A binder at this site on XapR, a DNA-binding transcriptional activator from Escherichia coli, has to satisfy acidic side chains, histidines and exposed backbone all at once. Covering such polar groups strips them of water, a cost that hydrogen bonds and close packing must repay.

Target sequence: MPGSGEWRQNHRTGFTSLRLHESAFLVAMPEEHHLSSFSTVPLEALRDEYFVTMPPVYTDWDFLQRVCQQVGFSPVVIREVNEPQTVLAMVSMGIGITLIADSYAQMNWPGVIFRPLKQRIPADLYCL

Starting binder, a nanobody numbered sequentially along its chain: QVQLQESGGGLVQSGGSLRLSCAASRNISDFTGMGWYRQAPGNQRELVASIRRSGFLHYVDSVKGRFTISRDIAENTVYLQMNSLNPEDTAVYYCKGSLYERGRYRYYWGKGTQVTVSS

Predicted structure:
């Protein structure tokens, strides 16, 4: 059997479960980042950026990499950290940007700006 | 140390044109992005236009069709061509550059150049 990480990835093709929330990935960036001036960020605008990611249990990064490759780039991942709060702390410190589910933007994160992507990328949560 | 120096500002009549230049002390291909911001008296500094390292361009709605951002990598210079100027474009214009070095984003600003548009 594959490891537990594969079973915890957020994957839209596993529609055998009840959807709890329609969600999408946002880009999270440092407050002074040039892209913060966009109301929506074209995914291809991220090609020159440096990414902080999480383990597969929180985010299906393999899926996100494939989506980026479809618009012509592979994300440069400079750091993987253990938890969403740590990712956002790193973003606030200017260490990188990330793609993160919109549910995390509901909390106040000083020093972090969230923006929707022009291309909607599902980050759906599922029951079971 | 990174330095950005703007030039090309001045007084111009409404409907006129100006070209701003931002000379960098460092190879502009190293920047993840560069842009022009402006600040009118009593207002916060606002984005006008930006160019990403990839060449991706962005303009705020108020300048679309009138302003053009460009760069010349050989001259290490970013330009803002401003056409059809009106008095509401009066501001100090700043160049901003973004670099990624030593594990984080770093931002650099020029000192600004005044643009004054008379009616």

All structures and outcomes here are computed, with no assay behind them. Each trial mutates the baseline, the best design so far, and is compared with it.

Trial 1 pairs F56→Q in CDR2 with S98→V in CDR3, and the mutant is predicted to bind less avidly than the baseline. F56 lies against target P42, E44 and A45, whereas glutamine keeps only A45. V98 packs more closely on target H34 than serine does. Losing the broad aromatic face is a plausible cost, though the two mutations cannot be separated.

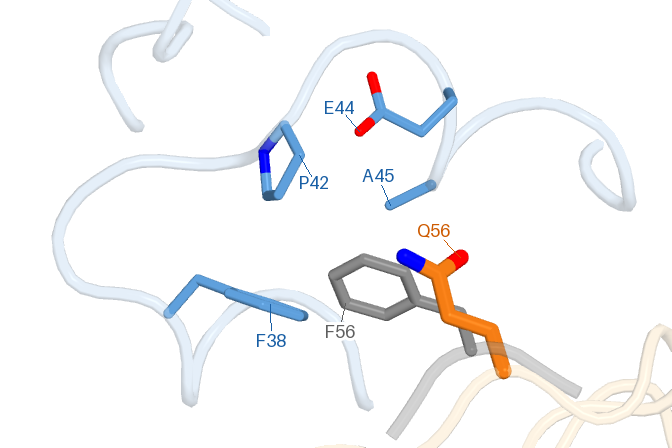
F56→Q beside target F38, P42, E44 and A45, with the old side chain gray, the new one orange and the target blue. In every panel, a dashed line is a polar contact in that particular model; the text follows the consensus of the predictions, so the two can differ.

Under G97→A in CDR3, trial 2, predicted affinity holds steady. Glycine has no persistent target contact, and the added methyl only grazes target H34. The baseline stays.

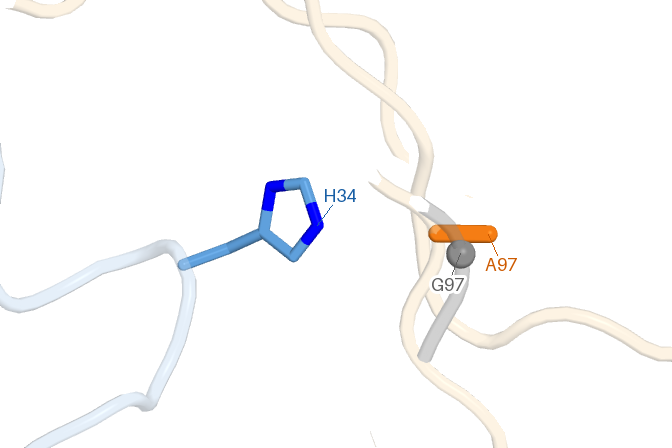
G97→A with target H34.

Trial 3, G97→N, also has a computed affinity similar to the baseline's. The longer, polar side chain again just brushes target H34, suggesting that this position has little to grip. Glycine remains.

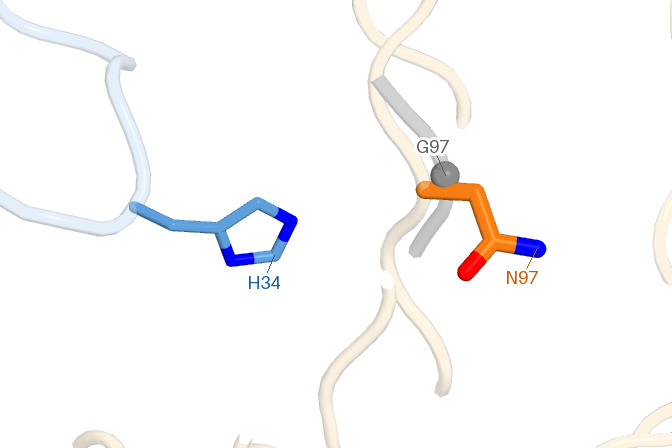
G97→N with target H34.

For trial 4, G33→A in CDR1, the prediction is a gain of affinity. Alanine packs against target H34, where glycine offers no lasting contact, and binder R52 now rests on target A45 and hydrogen-bonds to its backbone. The methyl probably fills a small gap and may also steady the loop. A33 enters the baseline.

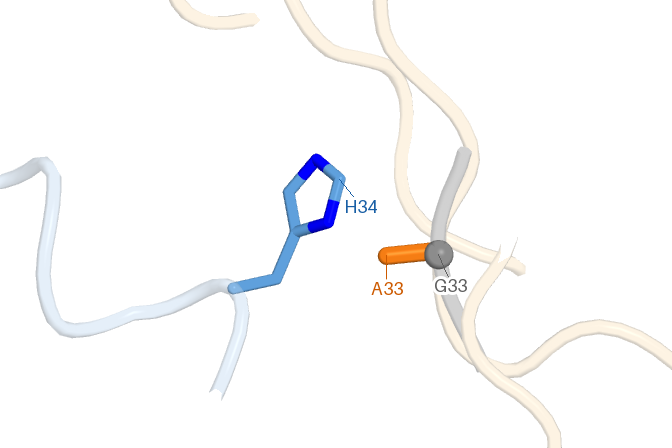
G33→A with target H34.

Following T32→V in CDR1 and R106→H in CDR3, trial 5, the binder is expected to bind more strongly. T32 only skims target D48 and Y50, while valine, similar in shape but nonpolar, settles against H34 and D48. Binder S98 and Y107 gain hydrogen bonds to target H34 and H33 respectively, although binder R52 and F56 lose some packing. Position 106 has no steady contact either way, so valine is the likelier contributor, but it is not tested alone. Both mutations carry forward.

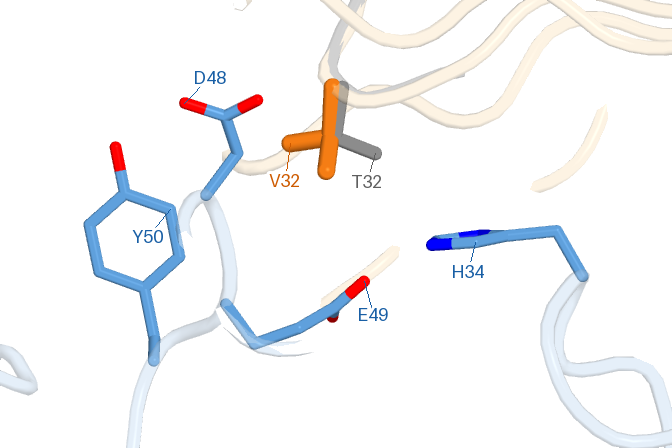
T32→V among target H34, D48, E49 and Y50.

Consider G103→Y in CDR3, trial 6: modelled affinity is neither raised nor lowered. Like glycine, the ring makes only glancing contact with target G94 and I95. Binder R104 gains packing on I95 without evident benefit, and the baseline stays.

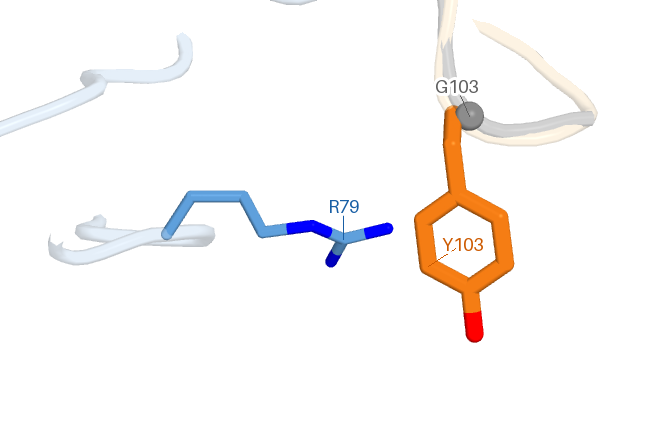
G103→Y with target R79.

The A33→T, Y107→N mutant of trial 7 should, by prediction, bind less avidly. In CDR3, Y107 covers target E32 and H33 and hydrogen-bonds to H33, whereas asparagine makes only a bond to the E32 backbone. Threonine still meets target H34, but binder V32 and S98 lose their hold on it. Either the missing ring or crowding by the branched threonine could be responsible, and neither is kept.

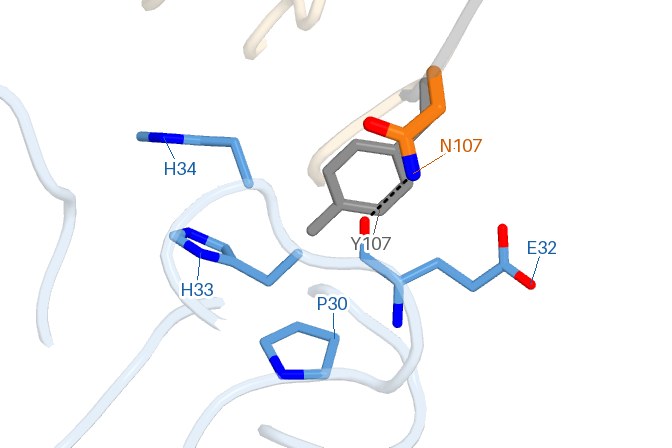
Y107→N beside target P30, E32, H33 and H34.

Under V32→K and the CDR2 mutation S54→K, trial 8, predicted affinity falls sharply. K32 still touches target H34 and reaches Y50 and the D48 backbone. S54 packs on target R47 and hydrogen-bonds to D48, whereas K54 forms a salt bridge with D48 but brings its positive charge close to R47. Binder R53 and Y107 also lose hydrogen bonds. Repulsion and the cost of burying lysines may both contribute, and the pair is dropped.

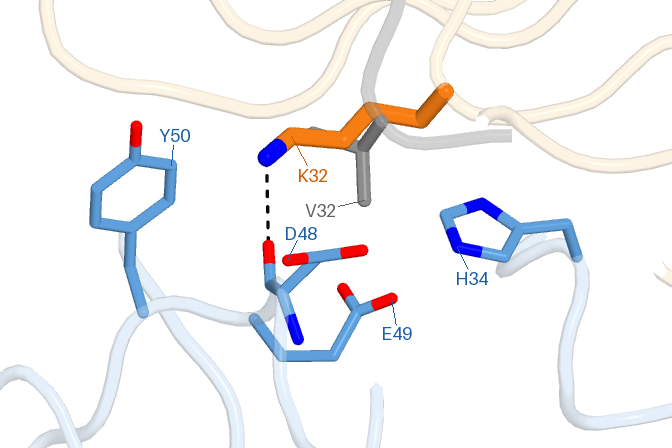
V32→K among target H34, D48, E49 and Y50.

Trial 9, A33→S with F56→Y, gives a computed affinity much like the baseline's. Serine preserves the packing on target H34, and tyrosine that on E44. Neither added hydroxyl finds a target partner, and neither mutation is adopted.

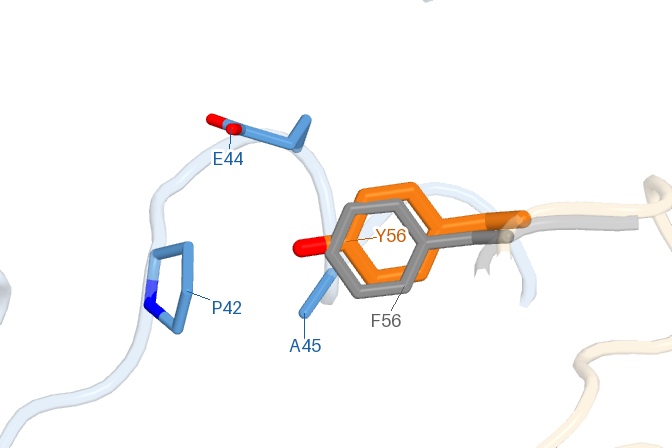
F56→Y beside target P42, E44 and A45.

For trial 10, Y105→H in CDR3, the prediction is a large loss of affinity. Y105 packs on target H33 and G96 and hydrogen-bonds to E49 and the backbones of Y50 and G94. Histidine retains H33 and adds a second bond to G94, but loses the rest, apparently being too short to span the site. Binder V32 also loses its packing on target H34 and D48. Tyrosine stays.

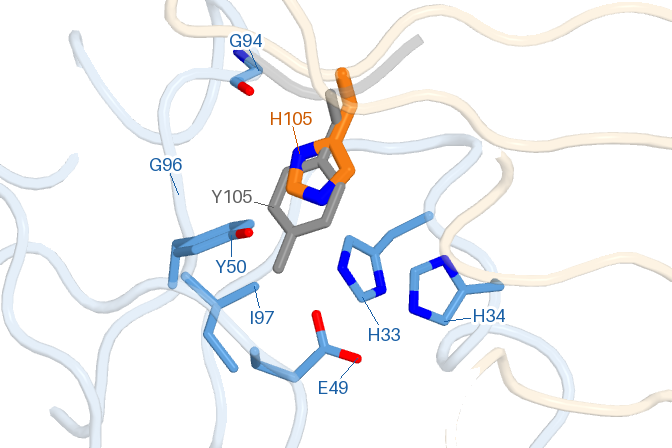
Y105→H among target H33, H34, E49, Y50 and G94.

Following S54→Y and F56→Y, trial 11, the binder is expected to bind as strongly as before. Y54 gives up serine's hydrogen bonds to target D48, but packs on R47 and D48 and bonds to the E44 backbone. Y56 keeps the contact with E44. The exchange appears even, and the baseline stands.

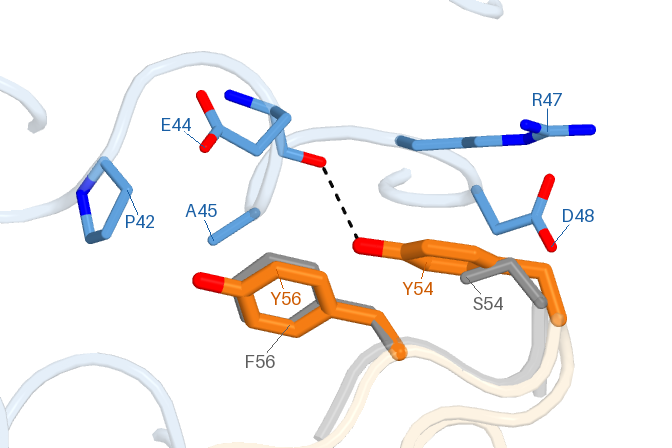
S54→Y and F56→Y beside target E44, A45, R47 and D48.

Consider Y100→N in CDR3, trial 12: modelled affinity is lowered. Asparagine still touches target Y50 but lacks tyrosine's hydrogen bond to the I95 backbone. Reach and ring surface probably both matter, so Y100 is retained.

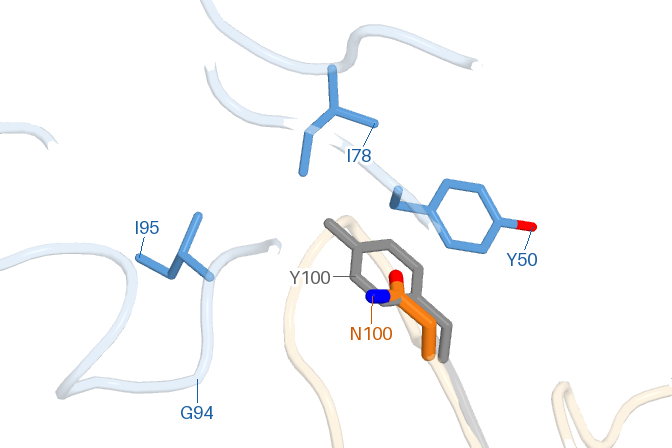
Y100→N among target Y50, I78, G94 and I95.

The Y105→R mutant of trial 13 is predicted to bind far less avidly. Arginine might in principle pair with target E49, but no reliable bound arrangement emerges, so its contacts cannot be read. Alongside the histidine result, this suggests that the position needs tyrosine's combination of ring and distant hydroxyl. The baseline keeps it.

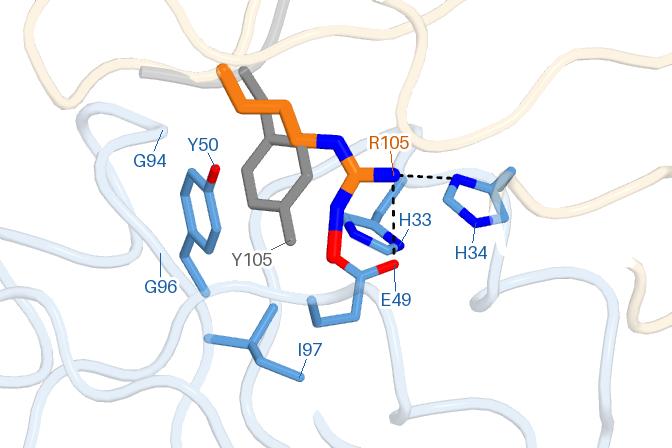
Y105→R among target H33, H34, E49, Y50 and G94.

Under R52→S in CDR2, trial 14, predicted affinity goes up. Arginine's salt bridge to target E49 and hydrogen bond to the A45 backbone give way to a serine hydrogen bond with D48. Binder R53 gains packing and a backbone bond at D48, and framework L47 gains contact with target F38. The smaller residue may let the loop sit closer, outweighing the lost ion pair. S52 joins the baseline.

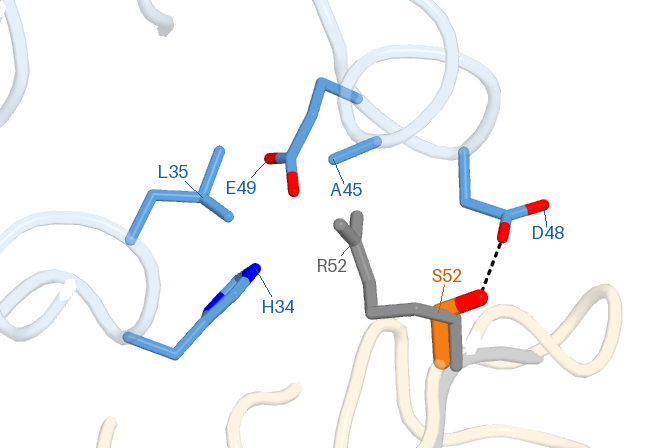
R52→S among target H34, A45, D48 and E49.

Trial 15, S54→H with F56→W, leaves computed affinity about level. Histidine keeps serine's contacts with target R47 and D48 and adds packing on D48. Tryptophan covers target P42, E44 and A45 and extends to F38. The contacts do not explain why the extra surface brings no gain, and the baseline stays.

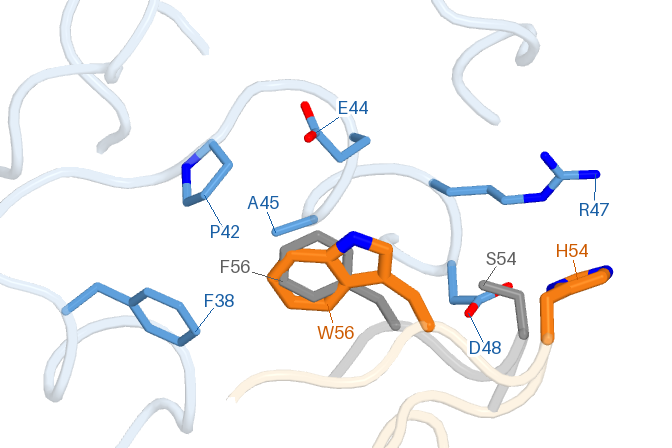
S54→H and F56→W beside target F38, P42, E44, A45, R47 and D48.

For trial 16, A33→D, the prediction is no appreciable change in affinity. Aspartate packs on target H34 as alanine does, while binder L47 loses contact with target F38. The charge seems tolerated but forms no new bond, so alanine stays.

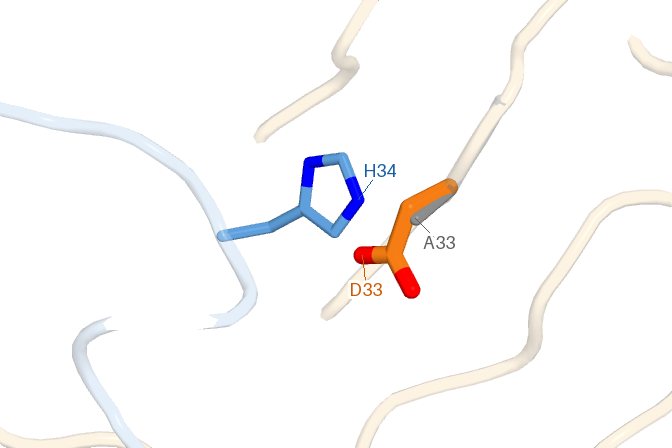
A33→D with target H34.

The best design comes from trial 14 and carries T32→V, G33→A, R52→S and R106→H. Its interface is modelled with confidence, and it is predicted to bind far more strongly than the starting nanobody.

Final sequence: QVQLQESGGGLVQSGGSLRLSCAASRNISDFVAMGWYRQAPGNQRELVASISRSGFLHYVDSVKGRFTISRDIAENTVYLQMNSLNPEDTAVYYCKGSLYERGRYHYYWGKGTQVTVSS

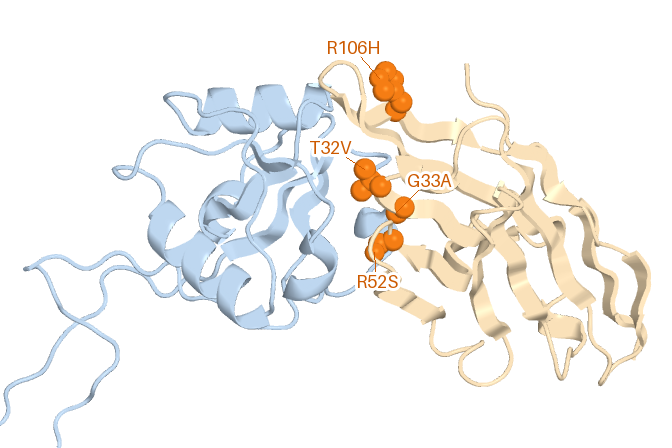
The final complex, with the target pale blue, the binder pale orange and side chains that differ from the start as orange spheres.

The predictions favor a binder anchored by CDR3 tyrosines. Y105 matters most clearly, linking target H33, E49, Y50 and the G94–I97 stretch. Y100 bridges target Y50 and I95, and Y107 covers P30, E32 and H33, though its evidence comes from a double mutant.

Against target H34, the favored residues are compact: binder V32 and A33, with S98 supplying a hydrogen bond. Serine or aspartate also appears acceptable at 33. Around target D48, the predictions favor serine over arginine at binder 52, supported by contacts from R53 and a neutral hydrogen-bonding residue at 54. Any of the aromatics tried at binder 56 suits the patch around target E44.

They argue against replacing the tyrosines and against paired lysines at binder 32 and 54, and they show no return on added bulk at 97 or 103. Although the site is acidic, close fit and neutral hydrogen bonds fare better in these models than added positive charge.